# Mutating an antibody against a Nif11 domain-containing protein

The target, a Nif11 domain-containing protein: MITRDTLASQLRDYLQRRITRAALVDWAEHAMMDEEFDNQDFETIREITGRLGLADVREFGLTWEDFEGYLSRLGYRAKVDVVQAS

The starting antibody Fv, numbered sequentially along each chain: VH: QVQLLESGAELARPGASVKLSCKASGYTSSSQLVQWVRQRPGQGLEWIGAIHSDSSKTRYSQKFKGKATLTADTSSSTASMQLSSLASEDSAVYYCARGVFALGYWGQGTSVTVSS VL: DIQMTQSPSSLSASLGGKVTITCKANQDVYHMVAWYQHKPGKGPRLLIYYLNNLLSGISSRFSGSGSGRDYSFSISNLEPEDAATYYCLQLGGMQLTFGGGTKLEIK

Co-folded model of the target and the binder:
């Protein structure tokens, strides 16, 4: 079952480089074709998941702002720390 | 750019089977989902089913269960559809397409003609 | 399966005019509707996904709207190249369903 939390975990894992863009797209394609979606927030969860299935198609590229917006709609915030590489 | 190259036209007898192929080329893409759609003469588009080529997991339209069998070979970037027990109603143009929305990358179509 | 009833099945319109095509589902599809253009001898072409998102490079003359079960697609300022058959597609269920199509002729 796809919930706001399982979706947010996929977004987090991608943004933290724990999964690749390819893995995120693959997960989203399987979810759209084969998974049940939580009735709570169904429209939001399904819309975001469907858009993730487009993420590596050149005509449908997603920006940082898009991902930040998705997390916000799911009840999350993203913070970025910039650290010195030394 | 991506191209989906479909196999050539098929002429078959009632009761026979045919196997159509669809090969992706042109660039690297992470999408492993291939969808199949048909159009009978004078009719609209009908979704047949989809295959995730990586896992070979399939989903079929209820109408095409038992008619269509989808397979994929990731080493050759080729997806295939076998149509069995052909009848005149199966005469159509068959398209392959890529991604959840069939994202603007469609094959040119393969004509299948079933005649006695 | 979710059924999509598309109307009208055909229409004619003049250059520079506007047309509207509708699709009605037998269940809620939660804005998960896409619109395609299909010309003979070519594969279908995605124009709009998820209600009103235009594919990159598609003219803003194309638009979509709707909610629940009722969805609309419009083409404004009609051009000769708009002559085609148009289809809705629903992705709200686990199986995909096209509408019956609308053949648009430009006079």
């Amino acid at each position: 079952m796809i919930t706001r939390d399982t979706l947010a975990s996929q977004l987090r894992d991608y943004l933290q480089r724990r999964i690749t863009r390819a893995a995120l797209v693959d997960w989203a394609e399987h979810a759209m074709m084969d998974e049940e979606f939580d009735n709570q927030d169904f429209e939001t969860i399904r819309e975001i998941t469907g858009r993730l299935g487009l993420a590596d198609v050149r005509e449908f590229g997603l920006t940082w702002e898009d991902f930040e917006g998705y997390l916000s709609r799911l009840g999350y915030r993203a913070k970025v720390d910039v650290v010195q590489a030394s | 750019q991506v191209q989906l190259l479909e196999s050539g036209a098929e002429l078959a007898r009632p009761g026979a089977s045919v196997k159509l192929s669809c090969k992706a080329s042109g660039y690297t893409s992470s999408s492993q989902l291939v969808q199949w759609v048909r159009q009978r003469p004078g009719q609209g588009l009908e979704w047949i089913g989809a295959i995730h080529s990586d896992s070979s997991k399939t989903r079929y339209s209820q109408k095409f269960k038992g008619k269509a069998t989808l397979t994929a070979d990731t080493s050759s970037s080729t997806a295939s559809m076998q149509l069995s027990s052909l009848a005149s109603e199966d005469s159509a143009v068959y398209y392959c397409a890529r991604g959840v929305f069939a994202l603007g990358y469609w094959g040119q179509g393969t004509s299948v003609t079933v005649s006695s | 399966d979710i059924q999509m009833t598309q109307s009208p099945s055909s229409l004619s319109a003049s250059l520079g005019g506007k047309v509207t095509i509708t699709c009605k589902a037998n269940q809620d599809v939660y804005h998960m509707v896409a619109w395609y253009q299909h010309k003979p001898g070519k594969g279908p072409r995605l124009l709009i996904y998820y209600l009103n998102n235009l594919l990159s490079g598609i003219s803003s003359r194309f638009s979509g709207s709707g909610s629940g079960r009722d969805y609309s697609f419009s083409i404004s300022n009609l051009e000769p190249e708009d002559a085609a058959t148009y289809y809705c597609l629903q992705l709200g269920g686990m199986q995909l369903t096209f509408g019956g199509g609308t053949k648009l002729e430009i006079k």

All structures and effects here came from comparing computed models of the interface, and none was measured.

## Step 1: Light Y50

Light Y50->R replaced a CDR-L2 tyrosine that lay against target E47, G50 and R51 and hydrogen-bonded to that glycine's backbone. The mutation was predicted to impair binding, so the starting design remained the template. The variant could not be placed reliably on the target. Perhaps arginine was a poor substitute for a flat ring so close to the positive target R51.

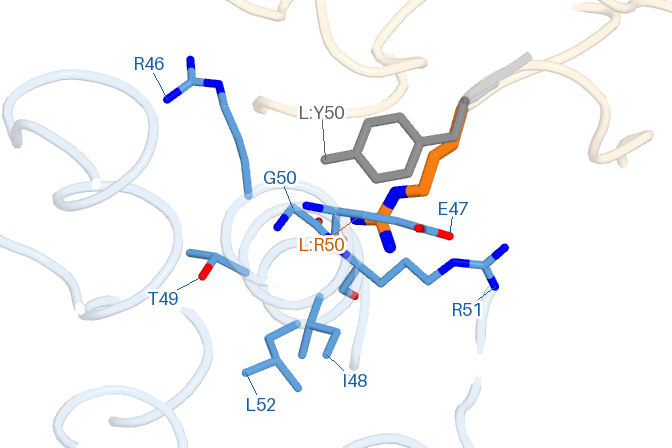
Light Y50->R laid onto the earlier pose near target E47, G50 and R51, with the old side chain gray, the new one orange and the target blue. Here and below, any dashes link polar atoms that lie close in one sampled model; the text counts only contacts that most of the models share.

## Step 2: Heavy A50 and V100, light N53 and M94

This step combined heavy A50->W and V100->H with light N53->A and M94->W. The old residues respectively grazed target M33, touched E29, hydrogen-bonded to R51 and touched D34.

The ranking hardly moved, and the template stayed. Both tryptophans reached target M33, and the histidine bonded to target E29, D56 and the G53 backbone. Losing the R51 bond and existing M33 contacts may have cancelled those gains.

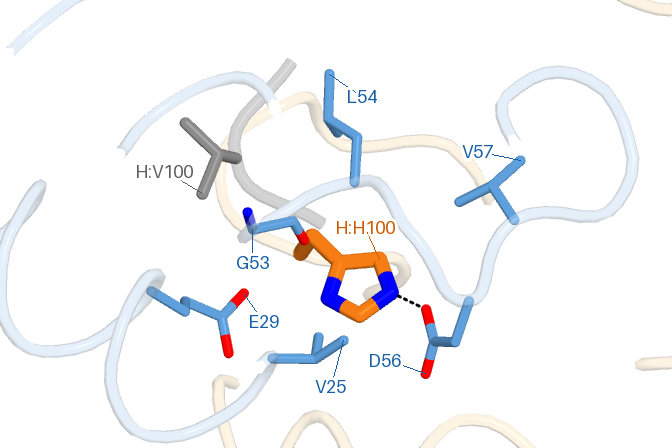
Heavy V100->H among target E29, G53 and D56.

## Step 3: Heavy L33 and Y105, light Y50 and L91

Heavy L33->V and Y105->T shortened residues touching target M33, V57 and E59. Light Y50->V removed the ring over target E47, G50 and R51, while light L91->P altered a residue whose backbone bonded to target R46.

Predicted binding was about the same, and nothing was kept. Heavy V33 touched target E29 and M33, and light V50 retained target E47, but heavy T105 disengaged and the R46 bonds disappeared. The contacts do not explain why this cost so little.

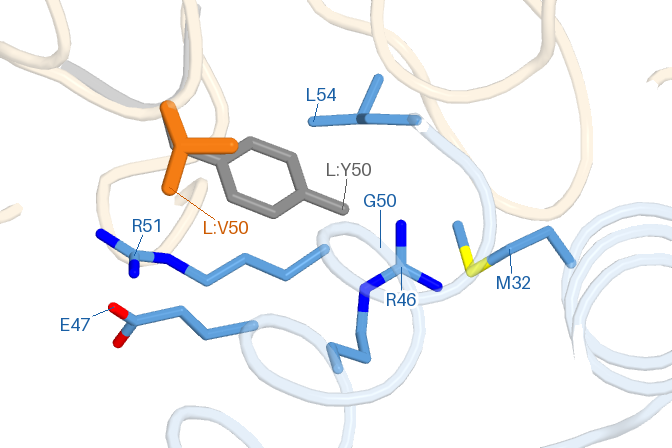
Light Y50->V beside target E47, G50 and R51.

## Step 4: Light G92

Light G92->L added a side chain where CDR-L3 only brushed target F42 and R46. It was expected to enhance affinity, and the variant became the template.

The leucine nestled against target F42 and its backbone bonded to target R46, while light L91 and G93 lost their bonds to that arginine. Covering the hydrophobic phenylalanine probably supplied the gain.

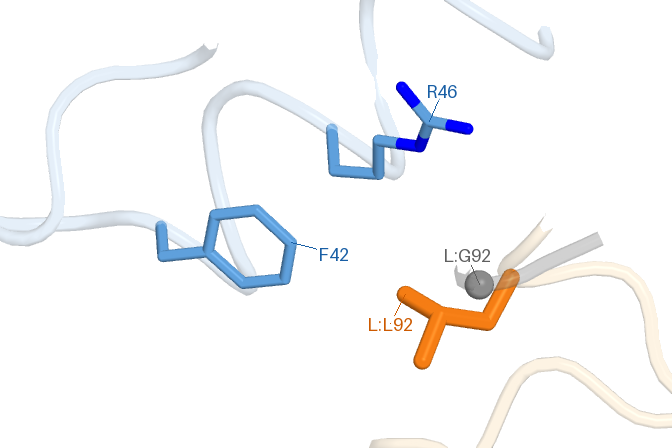
Light G92->L with target F42 and R46.

## Step 5: Heavy L33 and V100

Heavy L33->R and V100->F enlarged a leucine that skimmed target E29 and M33 and a valine that rested on target E29 and G53. The pair ranked lower and was dropped. No dependable pose emerged, so crowding around target E29 is only a guess.

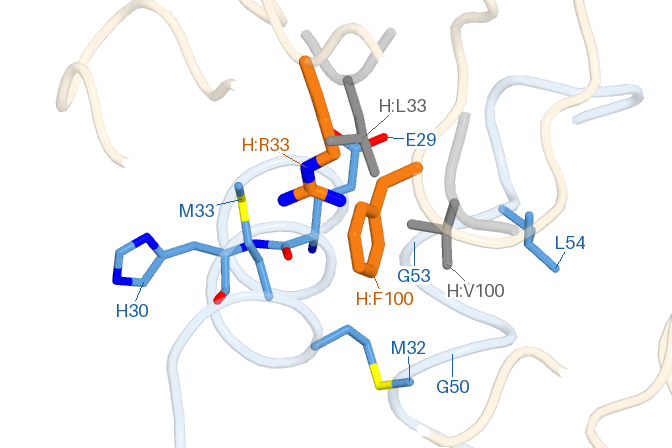
Heavy L33->R and V100->F near target E29, M33 and G53.

## Step 6: Heavy H52, light M32

Heavy H52->I replaced a CDR-H2 histidine that touched target E29, H30 and M33 and hydrogen-bonded to E29. Light M32->F changed a CDR-L1 residue lying along target E43, R46 and E47. Together they were predicted to stabilize the complex, and both were carried forward.

The isoleucine kept the same neighbors without the hydrogen bond, and the phenylalanine covered target R46 and E47. In CDR-H1, heavy S29 took over from S30 in bonding to target D56. Either new side chain may have fitted the nonpolar parts of these helices better.

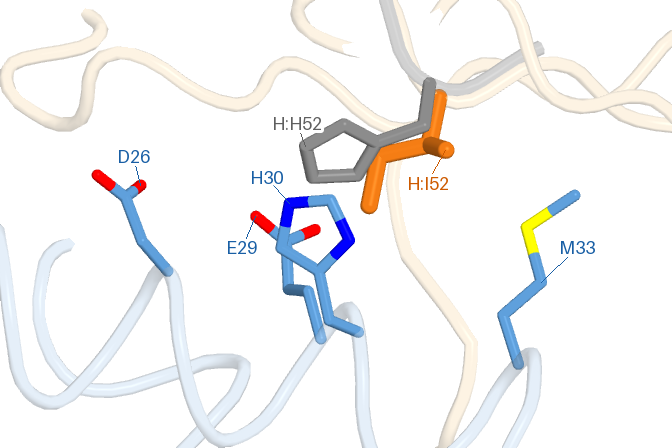
Heavy H52->I against target E29, H30 and M33.

## Step 7: Heavy S55, A102 and Y105, light Y50

Heavy S55->L and A102->I enlarged residues that grazed target H30 and L54. Heavy Y105->L removed a ring touching target V57 and E59, and light Y50->K removed one now bonded to target E43 and E47.

The set was expected to reduce affinity and was discarded. The lysine formed salt bridges with target E43 and E47, and both enlarged residues gained contact. However, heavy L105 disengaged, heavy F101 left target R51 and L54, and light Y49 left target F60. The lost aromatic packing may have outweighed the charge pairing.

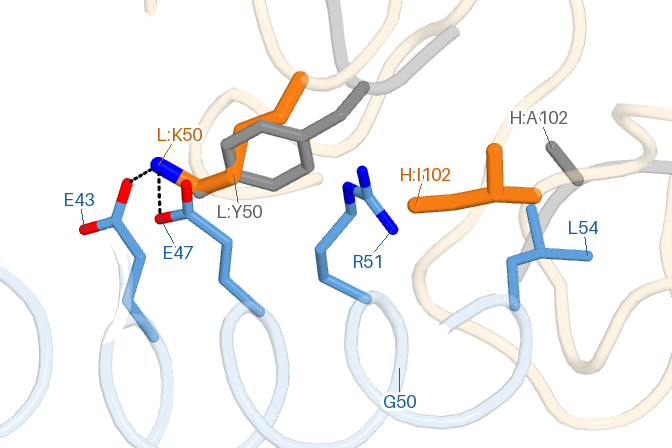
Light Y50->K and heavy A102->I near target E43, E47, R51 and L54.

## Step 8: Heavy G99

Heavy G99->R put a long, charged side chain in CDR-H3, where glycine had scarcely reached target L54. The variant ranked far lower and was set aside.

The arginine formed salt bridges with target E29 and D56, but heavy S29, S30 and L33 lost contacts with target V25, D26 and M33. It probably competed with CDR-H1 for the same acidic patch.

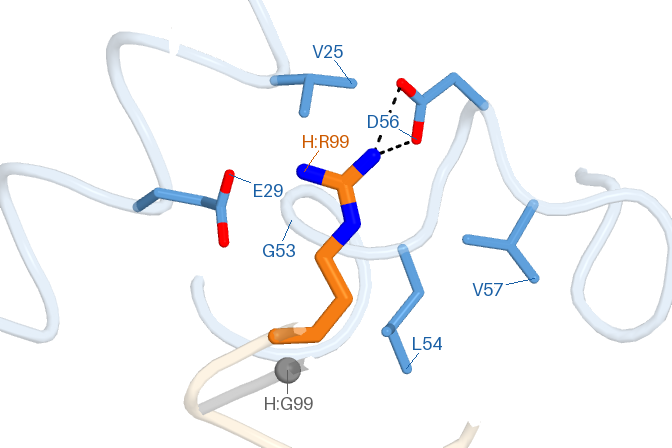
Heavy G99->R among target E29, L54 and D56.

## Step 9: Heavy S29 and I52, light Y49 and L55

Heavy S29->T changed a serine bonded to target D26 and D56, and heavy I52->V trimmed the residue covering target E29, H30 and M33. Light Y49->F and L55->F altered two neighbors of target F60.

These mutations were predicted to destabilize the complex and were not kept. Light F49 touched target L54 and F60, and light F55 reached target V57. The valine lost target E29, however, and the threonine made only faint contacts. Weakened CDR-H1 hydrogen bonding is a plausible cause.

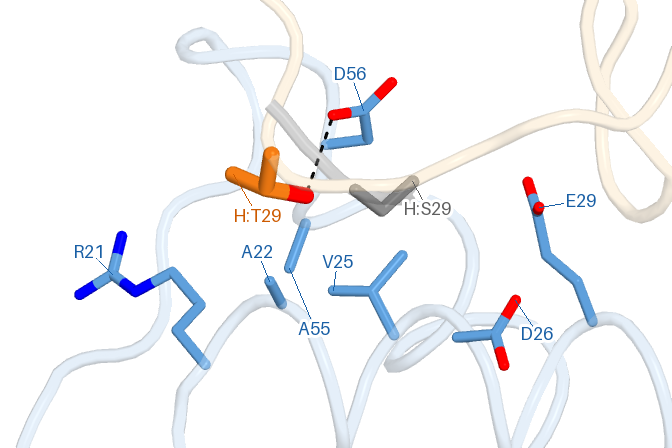
Heavy S29->T near target V25, D26 and D56.

## Step 10: Heavy R59, G99 and F101, light Y50

The mutations were heavy R59->K, G99->T and F101->Y, plus light Y50->W. The arginine had touched target M33 and paired with D34, and the glycine had grazed target L54. The phenylalanine had covered target E47, G50, R51 and L54, while the tyrosine had bonded to target E43 and E47.

Predicted to improve binding, this combination became the template. Heavy Y101 reached between the target helices, touching target M32, R46 and G53, among others, and bonding to the A28 backbone. Light W50 took over the phenylalanine's former patch. Heavy T99 met target V57, while heavy K59 lacked the salt bridge. The two rings may have worked together to bury more surface, though neither was tested alone.

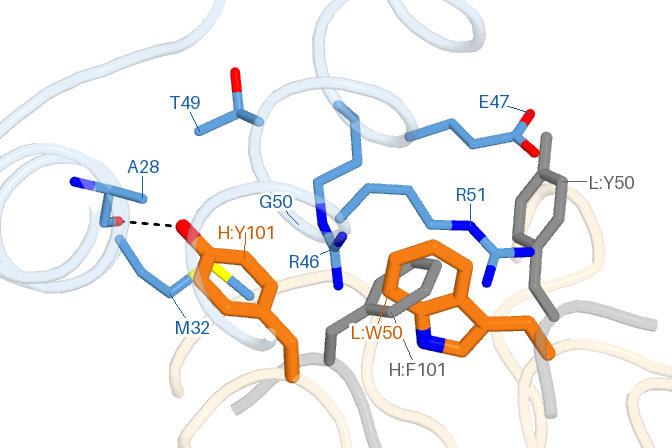
Heavy F101->Y and light Y50->W with target A28, M32, R46, E47 and R51.

## Step 11: Heavy T99, light Y30

Heavy T99->R replaced the threonine beside target V57, and light Y30->L replaced a ring on target F42 and E43. A large reduction in affinity was expected, leaving the template unchanged.

The arginine again paired with target E29 and D56, while heavy T28 and S29 lost bonds to that aspartate. The leucine kept only target F42. Displacement of CDR-H1 likely contributed.

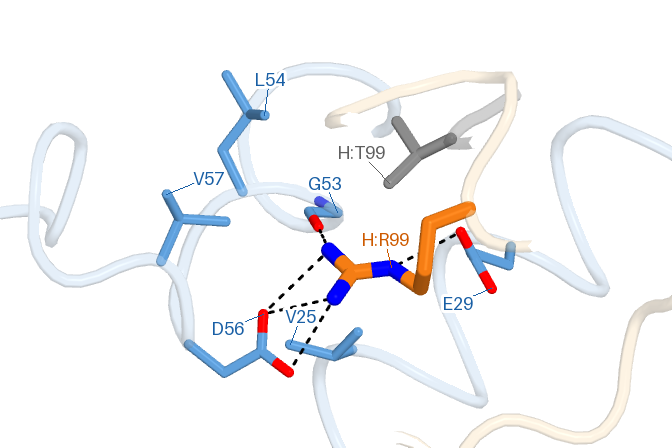
Heavy T99->R near target E29, G53 and D56.

## Step 12: Heavy Y27 and S31, light F32 and L55

Heavy Y27->F and S31->N came with light F32->E and L55->S. The tyrosine had grazed target D56, the serine had bonded to target D26 and E29, and the phenylalanine had covered target R46 and E47. The leucine had no lasting contact.

This variant ranked lower and was dropped. Heavy F27 reached target D56 and V57, and light E32 paired with target R46, but heavy N31 made only glancing contact and heavy S30 lost its bonds to target D26. The new contacts apparently could not make up for those of the serines and the lost light-chain ring.

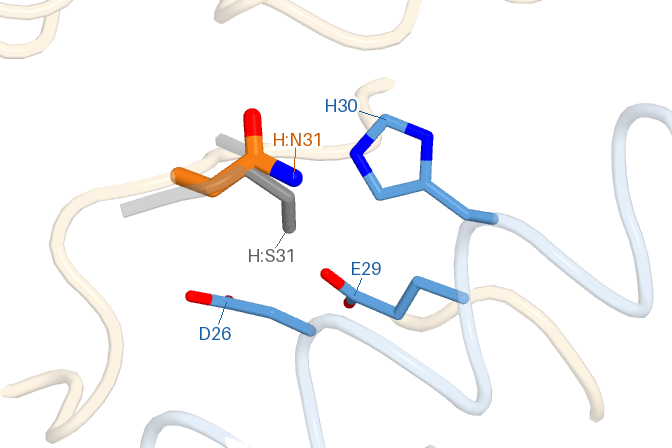
Heavy S31->N beside target D26, E29 and H30.

## Step 13: Heavy L33, R98 and Y105, light L91

Heavy L33->Y, R98->K and Y105->R were combined with light L91->F. In order, the old residues had touched target E29 and M33, formed a salt bridge with E29, rested on V57 and made a backbone bond to R46.

The set was predicted to destabilize the complex severely and was discarded. Its pose was too uncertain to show why, although heavy 33 had also been enlarged in step 5, where the pose was similarly unclear.

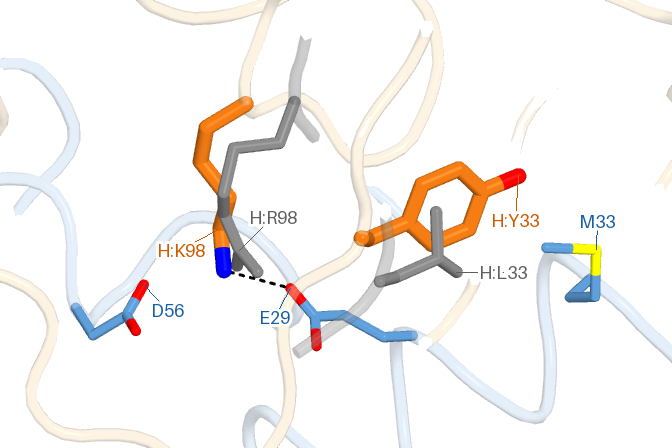
Heavy L33->Y and R98->K near target E29, M33 and D56.

## Step 14: Heavy T99

Heavy T99->R was now made alone, replacing the threonine against target V57. It was predicted to impair binding greatly, and the threonine stayed.

The salt bridges to target E29 and D56 returned, as heavy T28 and S29 lost bonds to target D56 and D26. The arginine was thus enough for a drop like that in step 11, probably because it disturbed CDR-H1.

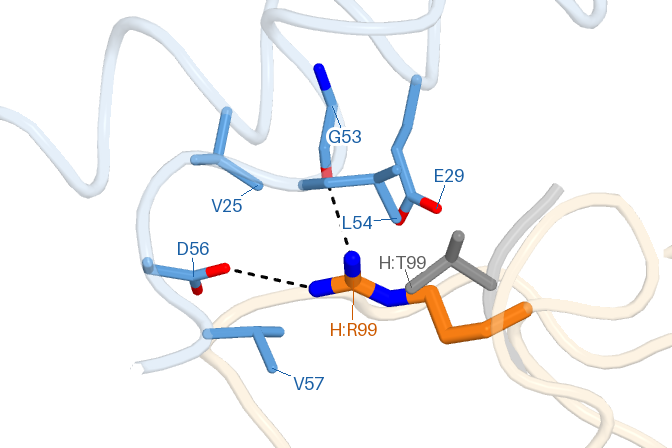
Heavy T99->R with target E29, D56 and V57.

## Step 15: Heavy I51 and K57, light Y30 and L55

Heavy I51->T and K57->M changed a residue grazing target M33 and a lysine paired with target D34. Light Y30->K replaced the ring on target F42 and E43, and light L55->H changed a residue with no regular partner.

The variant was expected to reduce affinity and was not adopted. The methionine spread over target H30, M33 and D34, the new lysine kept the ring's neighbors, and the histidine reached target F60. Heavy K59 picked up the salt bridge to target D34. CDR-H1 again lost hydrogen bonds, which may have mattered, but the contacts do not single out a mutation.

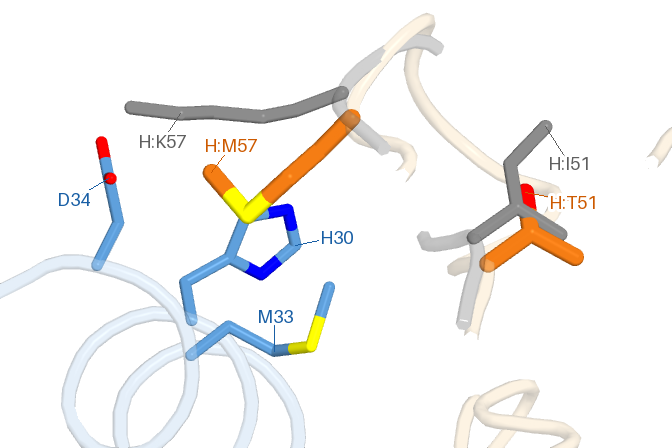
Heavy K57->M and I51->T near target H30, M33 and D34.

## Step 16: Heavy D54 and Y101, light W50 and L55

Heavy D54->G removed a side chain bonded to target H30, and heavy Y101->E replaced the ring between the target helices. Light W50->H shrank the ring over target E47, G50, R51 and L54, while light L55->M changed the unengaged leucine.

This design ranked higher and became the template. Heavy E101 formed a salt bridge with target R46 while still touching target G50 and L54. Light H50 kept target E47, light M55 reached target F60, and heavy G54 made no lasting contact. The new charge pair may have helped, as may removing an aspartate from near the acidic target D26.

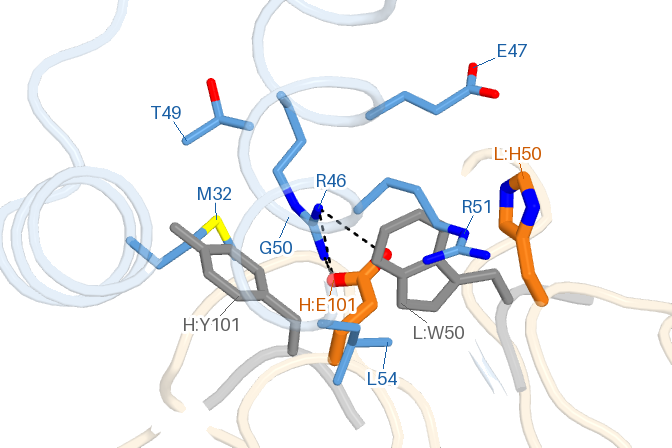
Heavy Y101->E and light W50->H with target R46, E47, G50 and L54.

## Step 17: Heavy T99

Heavy T99->R was applied to the new template, where the threonine leaned on target L54. Binding was predicted to be impaired, and the mutation was dropped. The arginine paired with target D56 and bonded to the G53 backbone, but heavy S29, L33 and V100 lost contacts, again suggesting that it crowded its neighbors.

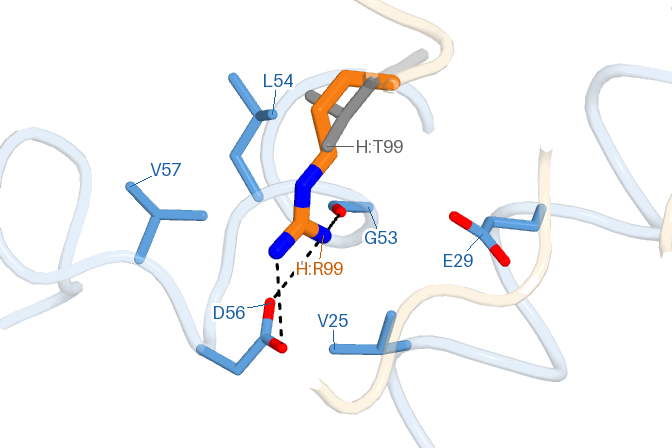
Heavy T99->R among target G53, L54 and D56.

## The resulting design

The best design came from step 16 and ranked far higher than the start. It carried heavy H52->I, D54->G, R59->K, G99->T and F101->E, with light M32->F, Y50->H, L55->M and G92->L.

Its sequence: VH: QVQLLESGAELARPGASVKLSCKASGYTSSSQLVQWVRQRPGQGLEWIGAIISGSSKTKYSQKFKGKATLTADTSSSTASMQLSSLASEDSAVYYCARTVEALGYWGQGTSVTVSS VL: DIQMTQSPSSLSASLGGKVTITCKANQDVYHFVAWYQHKPGKGPRLLIYHLNNLMSGISSRFSGSGSGRDYSFSISNLEPEDAATYYCLQLLGMQLTFGGGTKLEIK

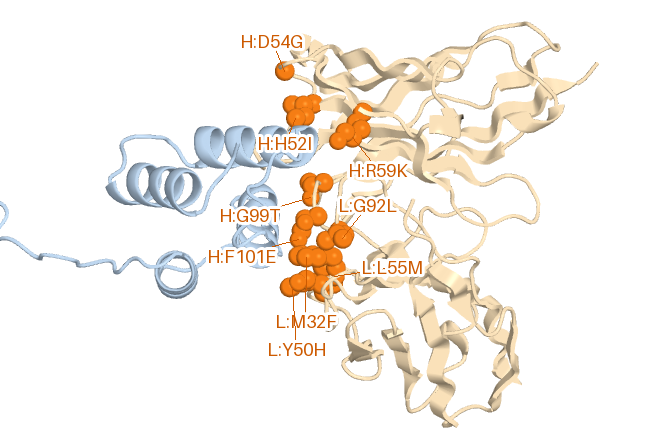
The whole final complex, with the target pale blue, the binder pale orange and side chains that differ from the start as orange spheres.

## What this target wants from a binder

The predictions favored hydrophobic cover for the target's nonpolar patches. The clearest case was light L92 on target F42, the only gain traced to a single mutation. In the confidently modelled final interface, heavy L33 and I52 covered target M33, light Y49 and M55 met target F60, and light F32 lay across target R46 and E47.

Around target E29 and D56, they favored small hydrogen-bonding residues, notably the serines at heavy 29 to 31. Heavy 101 accepted either a tyrosine reaching between the helices or a glutamate paired with target R46, each alongside an aromatic residue at light 50. Lysines at heavy 57 and 59 paired with target D34 and E35.

Above all, the predictions disfavored arginine at heavy 99. Variants with arginine or lysine at light 50, or a bulkier residue at heavy 33, also ranked lower, though mostly in combination with other mutations. Even on this acidic surface, a new salt bridge did not ensure better predicted binding, especially when it came at the expense of CDR-H1 contacts.